Client: The target is a magnesium chelatase domain-containing protein from Bacilli, possibly just one domain of it: KPTDVIIGEVGLTGEVRRVSRIEQRVMEAAKLGFKRAIIPERNIGGWNPPDDIEIIGVKNVAEALHKTLGG

My starting binder is a nanobody: EVQLVESGGGLVQPGGSLRLSCTASGMIYEIKGLGWYRQAPGNQRELAATINSRGVKDYADSVKGRFTISRDKNTVYLQMNSLKPEDTAVYYCHLLEEPSEPYYLTYWGQGTQVTVSS

Predicted complex (target, then binder):
Amino acid sequence: KPTDVIIGEVGLTGEVRRVSRIEQRVMEAAKLGFKRAIIPERNIGGWNPPDDIEIIGVKNVAEALHKTLGG
Amino acid sequence: EVQLVESGGGLVQPGGSLRLSCTASGMIYEIKGLGWYRQAPGNQRELAATINSRGVKDYADSVKGRFTISRDKNTVYLQMNSLKPEDTAVYYCHLLEEPSEPYYLTYWGQGTQVTVSS
């Protein structure tokens, strides 16, 4: 079962776009038991992430997939 | 539980062909993408080919014209022609699933080795 979740709009070229209500969405992911939330880097900042989930900012799907592999 | 089962790798001479297949099974809500990524020793995992839910195909520049991705329901195929030594890598099947907007989950197969060597 995946412990990583990607939160964002994924475009046709693989870009990961900013999404609304990122703090609420990350809190929901933490409650569901995910350990890492991979989110648009443009959503980083301006809010306080939960302590029980790691936040990783990315620009595109390739970077997101690289992070899910531990690299 | 979602599982990705890959097949079709092996050893082939330069100029040869291989066909990879991967079947996704289990409870899958919405497939947003299926495809293949590859990783050569010492390198990062990189895109080889993907096909999205609208049938749009995306290829790495290094394989365009030589590789063809296709999909039949939950099975994705990669036809690899005119293989070169630089195509040597472990090829990983990849599923991008959207269980609910805007959440995505990624799944990876265990990998199948492709070795192109004379």

With each chain numbered sequentially, where is the site?

Consultant: It spans the target's strand around V5 and I6, the adjoining G8, and helices bearing R25, E28 and L65. The nanobody reaches it mainly through CDR3, with help from its framework. All structures and outcomes here are computed, not measured.

Client: First come two CDR3 swaps, E to Q at position 101 and Y to S at position 104. E101 lies near the target's like-charged E9. Y104 touches target I6 and V10 and forms a backbone hydrogen bond with I6.

Consultant: The pair is predicted to impair binding, and no reliable pose emerges. Losing the ring may cost more than removing the repulsion gains, but the effects aren't separable.

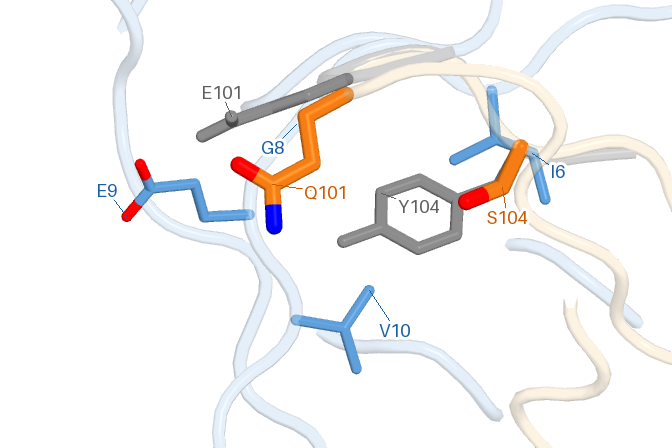
E to Q at position 101 and Y to S at position 104 near target I6, E9 and V10, with old side chains gray, new ones orange and target residues blue. In every panel, a dashed line is a polar contact in that particular model; the text counts only contacts that most of the models share.

Client: What about P to T at position 102 with T to S at position 106? P102 meets target G8 and R25, bonding to G8 backbone to backbone. T106 rests on target L65.

Consultant: The modelled interface deteriorates, leaving the placement uncertain. Both swaps reduce nonpolar surface, which may matter.

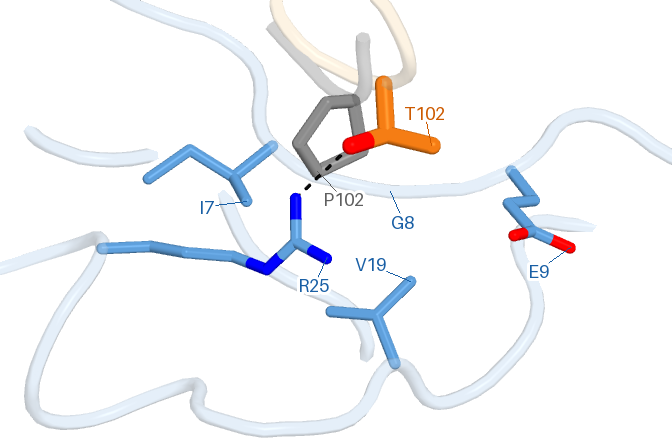
P to T at position 102, near target G8, V19 and R25.

Client: And T to Y at position 106, against that same L65?

Consultant: That is predicted to be very damaging. There is no dependable pose, but tyrosine is plausibly too large to fit beside the helix.

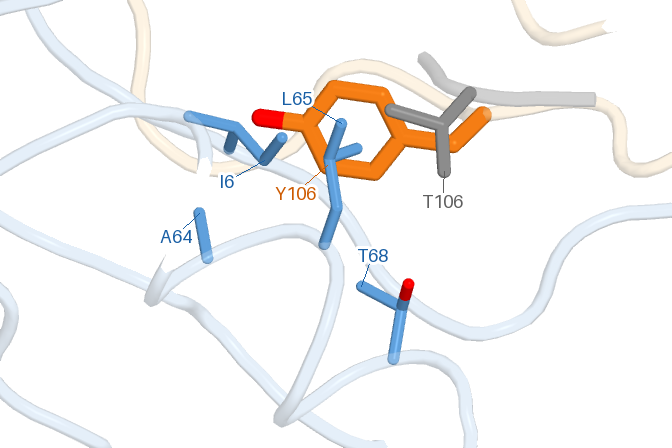
T to Y at position 106, overlaid on the earlier pose near target L65 and T68.

Client: Take P to A at position 102, by target G8, with Y to H at position 103. Y103 contacts target V5, I7 and R25 and hydrogen-bonds to E28.

Consultant: Together they are predicted to be harmful, and the binding mode is unresolved. Histidine may not reach E28, or alanine may cover too little surface.

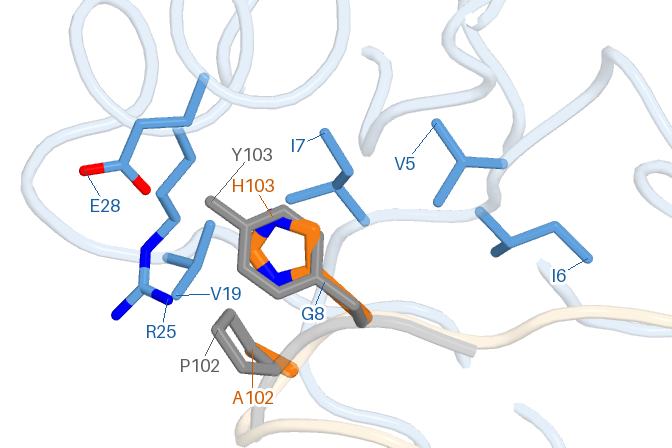
P to A at position 102 and Y to H at position 103, near target G8, R25 and E28.

Client: How about Y to F at position 104, over target I6 and V10, with Y to W at position 107, over target P2?

Consultant: These are predicted to be tolerated, without gain, so the starting design stays. Both keep their contacts, though binder L105 loses target P2. The hydroxyls appear dispensable.

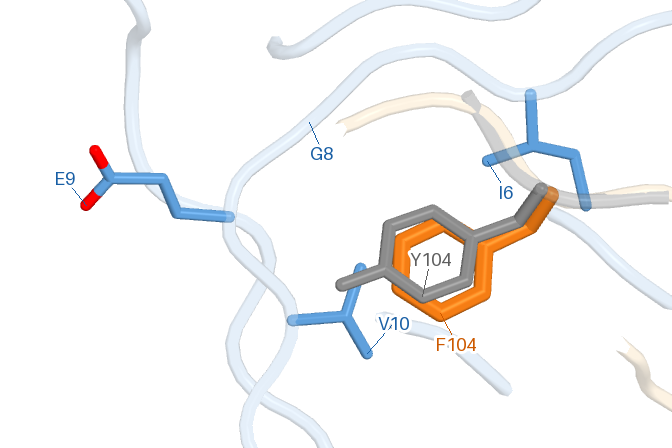
Y to F at position 104, near target I6 and V10.

Client: Suppose we make Y to N at position 103 and Y to T at position 107, the residues meeting target E28 and P2 respectively?

Consultant: The modelled interface deteriorates sharply, with no trustworthy pose. Small polar groups probably cannot replace the packing of two rings, though either swap could dominate.

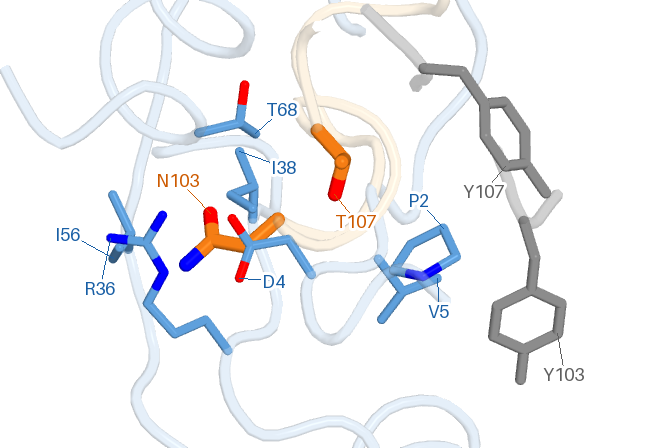
Y to N at position 103 and Y to T at position 107, overlaid on the earlier pose with target P2, D4 and V5.

Client: What of T to V at position 106, on target L65?

Consultant: It is predicted to improve binding, making this the best design so far. V106 touches target L65 and T68. Binder W108 gains a hydrogen bond to T68 and binder R54 reaches target L12, while L105 loses P2. Valine replaces threonine's hydroxyl with a methyl, which likely suits the leucine opposite.

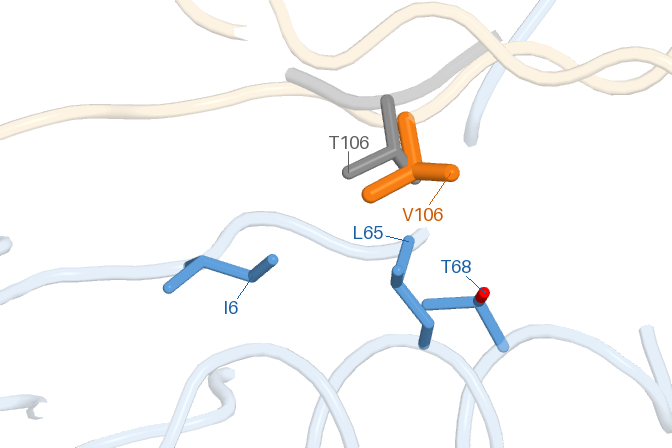
T to V at position 106, near target I6, L65 and T68.

Client: From there, consider R to T at position 54 in CDR2, which touches target L12, and V to A at position 106, on L65 and T68.

Consultant: This variant is predicted to be damaging. T54 has no lasting contact and A106 keeps only T68. Both seem too short.

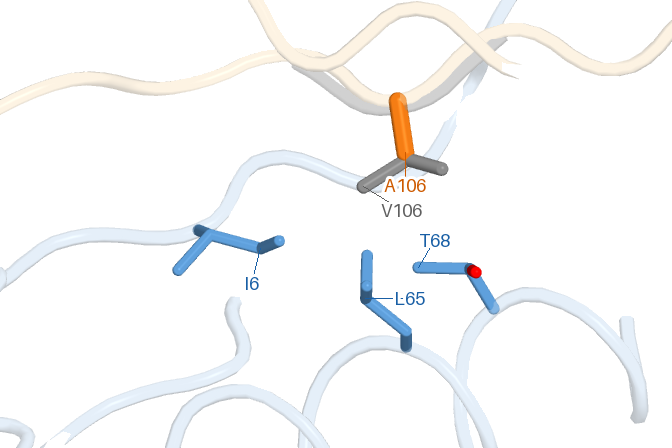
V to A at position 106, near target L65 and T68.

Client: Next are P to F at position 102, now against target G8, V19 and R25, and Y to L at position 104, against I6 and V10.

Consultant: The pair is predicted to be advantageous and becomes the best design so far. F102 retains G8 and V19 and trades R25 for E9. L104 keeps its contacts, and both backbone bonds survive. The new ring may cover the target better, but neither swap is isolated.

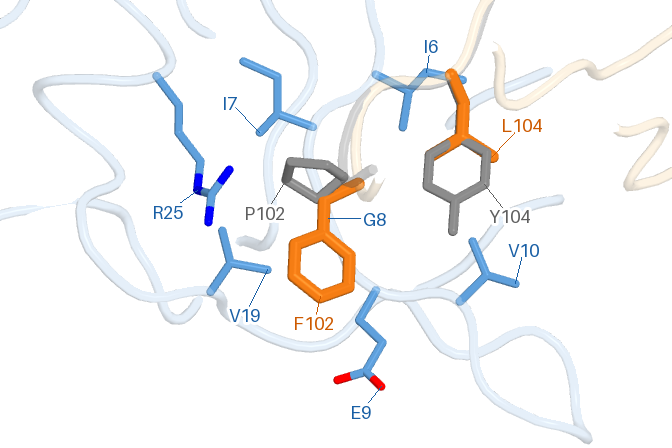
P to F at position 102 and Y to L at position 104, near target I6, G8, E9, V10 and V19.

Client: And L to W at position 96, a CDR3 residue touching target V61?

Consultant: It is predicted to impair binding severely, and no convincing pose forms. The large ring may be hard to accommodate in this version of the loop.

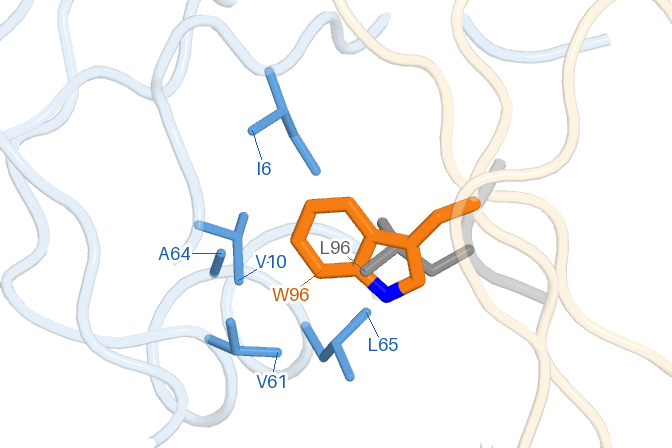
L to W at position 96, near target V10, V61 and L65.

Client: What about F to K at position 102, beside target G8, E9 and V19?

Consultant: That is predicted to be harmful. K102 keeps the G8 backbone bond, touches V19 and R25, and forms a salt bridge with E9. The bridge apparently doesn't repay the lost ring, perhaps because R25 is also positive.

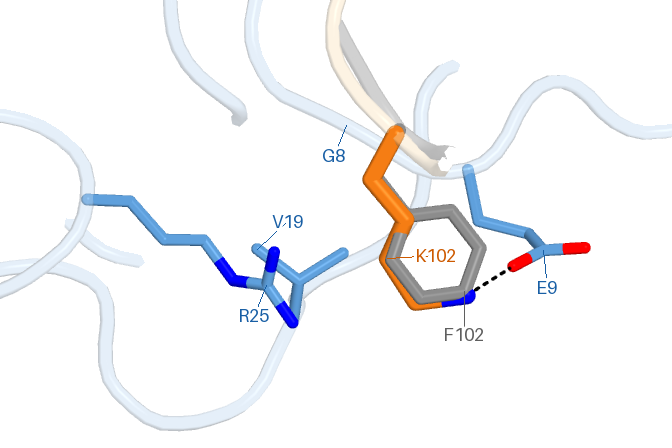
F to K at position 102, near target G8, E9, V19 and R25.

Client: Take N to S at position 52 in CDR2, which grazes target L12, and H to D at position 94 in CDR3, which lies against L65.

Consultant: The modelled interface deteriorates greatly, and the docking is uncertain. Burying a charge against leucine is a likely cause, though the serine may contribute.

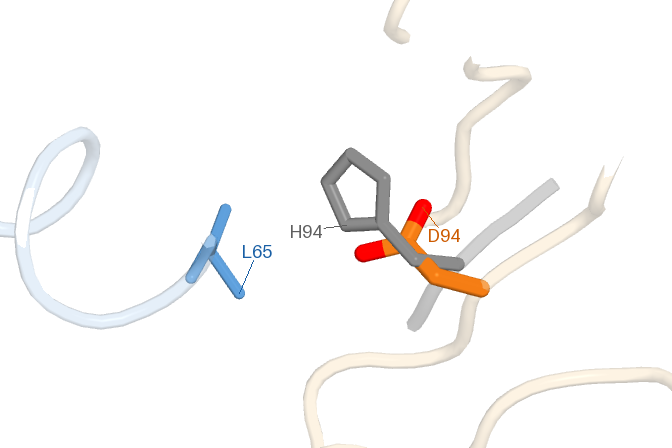
H to D at position 94, beside target L65.

Client: How do L to F at position 105, on target V5 and F34, and Y to M at position 107, on P2, fare?

Consultant: They are predicted to impair binding. Both keep their partners, and binder L47 even gains target A62, so the contacts don't explain it.

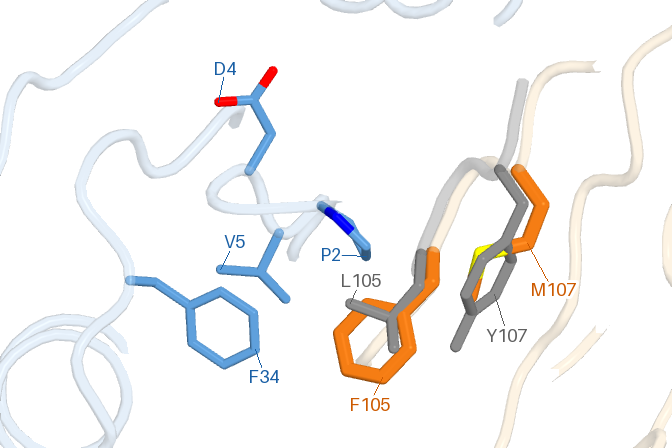
L to F at position 105 and Y to M at position 107, near target P2, V5 and F34.

Client: What if L to W at position 96, by target V61, accompanies L to Y at position 104, by I6 and V10?

Consultant: The combination is predicted to be highly damaging. W96 touches target I6, V61 and L65, but Y104 loses V10. Binder F102 loses E9 and G8, backbone bond included, despite new loop contacts with target R25 and L32. The added bulk seems to displace CDR3.

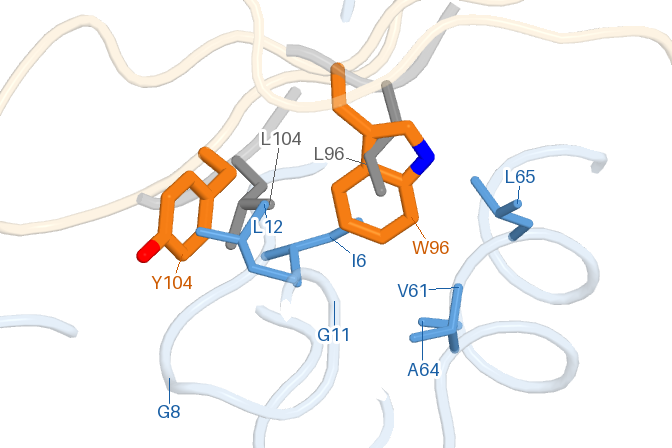
L to W at position 96 and L to Y at position 104, near target I6, G8, V61 and L65.

Client: And L to V at position 105, on target V5 and F34?

Consultant: It is predicted to be harmless but no better, so leucine stays. V105 keeps F34 and exchanges V5 for P2, plausibly an even trade.

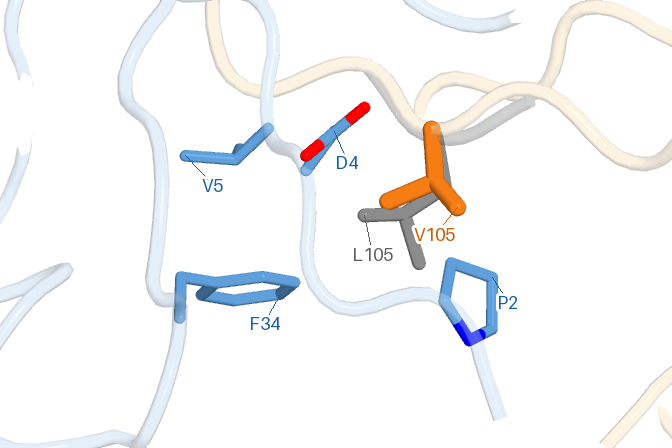
L to V at position 105, near target P2, V5 and F34.

Client: Consider P to I at position 99, a CDR3 residue without stable target contact, and L to Y at position 104, on target I6 and V10.

Consultant: The modelled interface improves, giving a new best design so far. I99 stays off the target and Y104 keeps the same partners. Binder F102 gains target R25, while binder Y103 loses a hydrogen bond to R25's backbone. Removing proline may let the loop settle, though the tyrosine could equally be responsible.

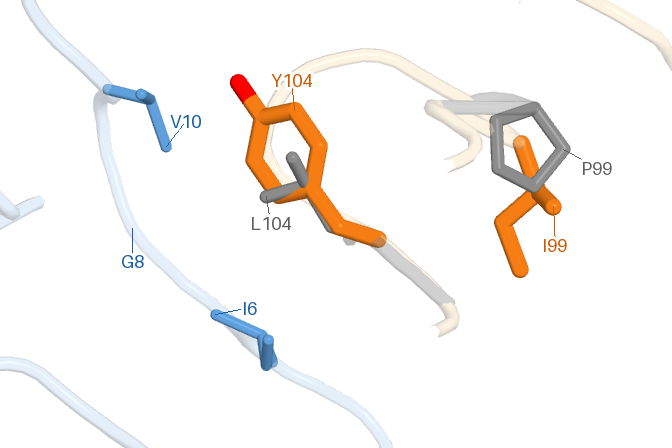
P to I at position 99 and L to Y at position 104, with target I6, G8 and V10.

Client: What about L to M at position 34 in CDR1, which has no regular target contact, with L to W at position 96, on target V61?

Consultant: They are predicted to be tolerated, with no advantage, and aren't kept. M34 stays off the target, while W96 touches V10, V61 and L65. Binder R45 and Y104 gain hydrogen bonds to the backbones of target L69 and G8. Tryptophan's fit seems to depend on its surroundings, perhaps M34 or I99.

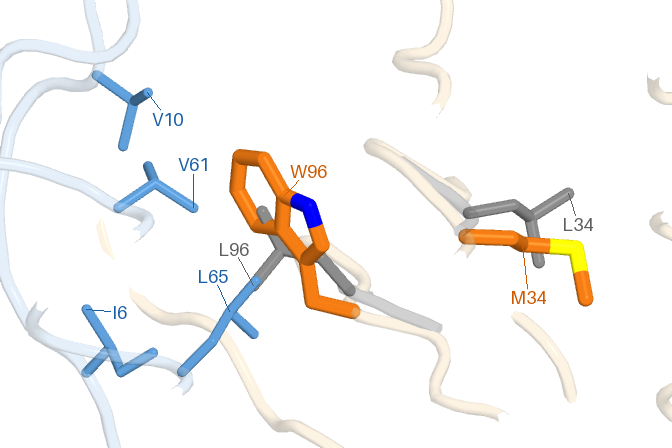
L to M at position 34 and L to W at position 96, with target V10, V61 and L65.

Client: Which design is best overall?

Consultant: The one carrying I99, F102 and V106, with Y104 restored. It has a confident model and is predicted to bind far better than the start: EVQLVESGGGLVQPGGSLRLSCTASGMIYEIKGLGWYRQAPGNQRELAATINSRGVKDYADSVKGRFTISRDKNTVYLQMNSLKPEDTAVYYCHLLEEISEFYYLVYWGQGTQVTVSS

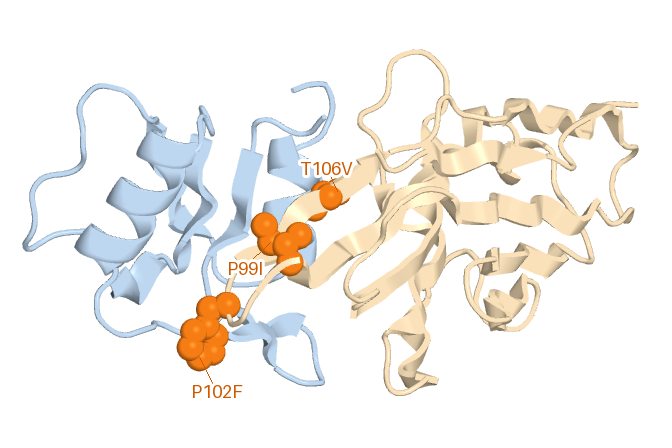
The final complex, target pale blue and binder pale orange, with side chains that differ from the start as orange spheres.

Client: So what does this target want?

Consultant: The predictions favor a CDR3 whose positions 102 and 104 bond backbone to backbone with target G8 and I6. In the binder, they prefer phenylalanine to lysine at 102, tyrosine at 103 reaching target E28, and an aromatic or leucine at 104. Leucine or valine suits 105, and an aromatic suits 107. Valine at 106 joins binder Y37, H94 and W108 around target L65.

They disfavor tyrosine at 106 and, less certainly because those swaps come in pairs, aspartate at 94 and small polar residues at 103, 104 and 107. Tryptophan at 96 is neutral at best, so leucine is the safer choice.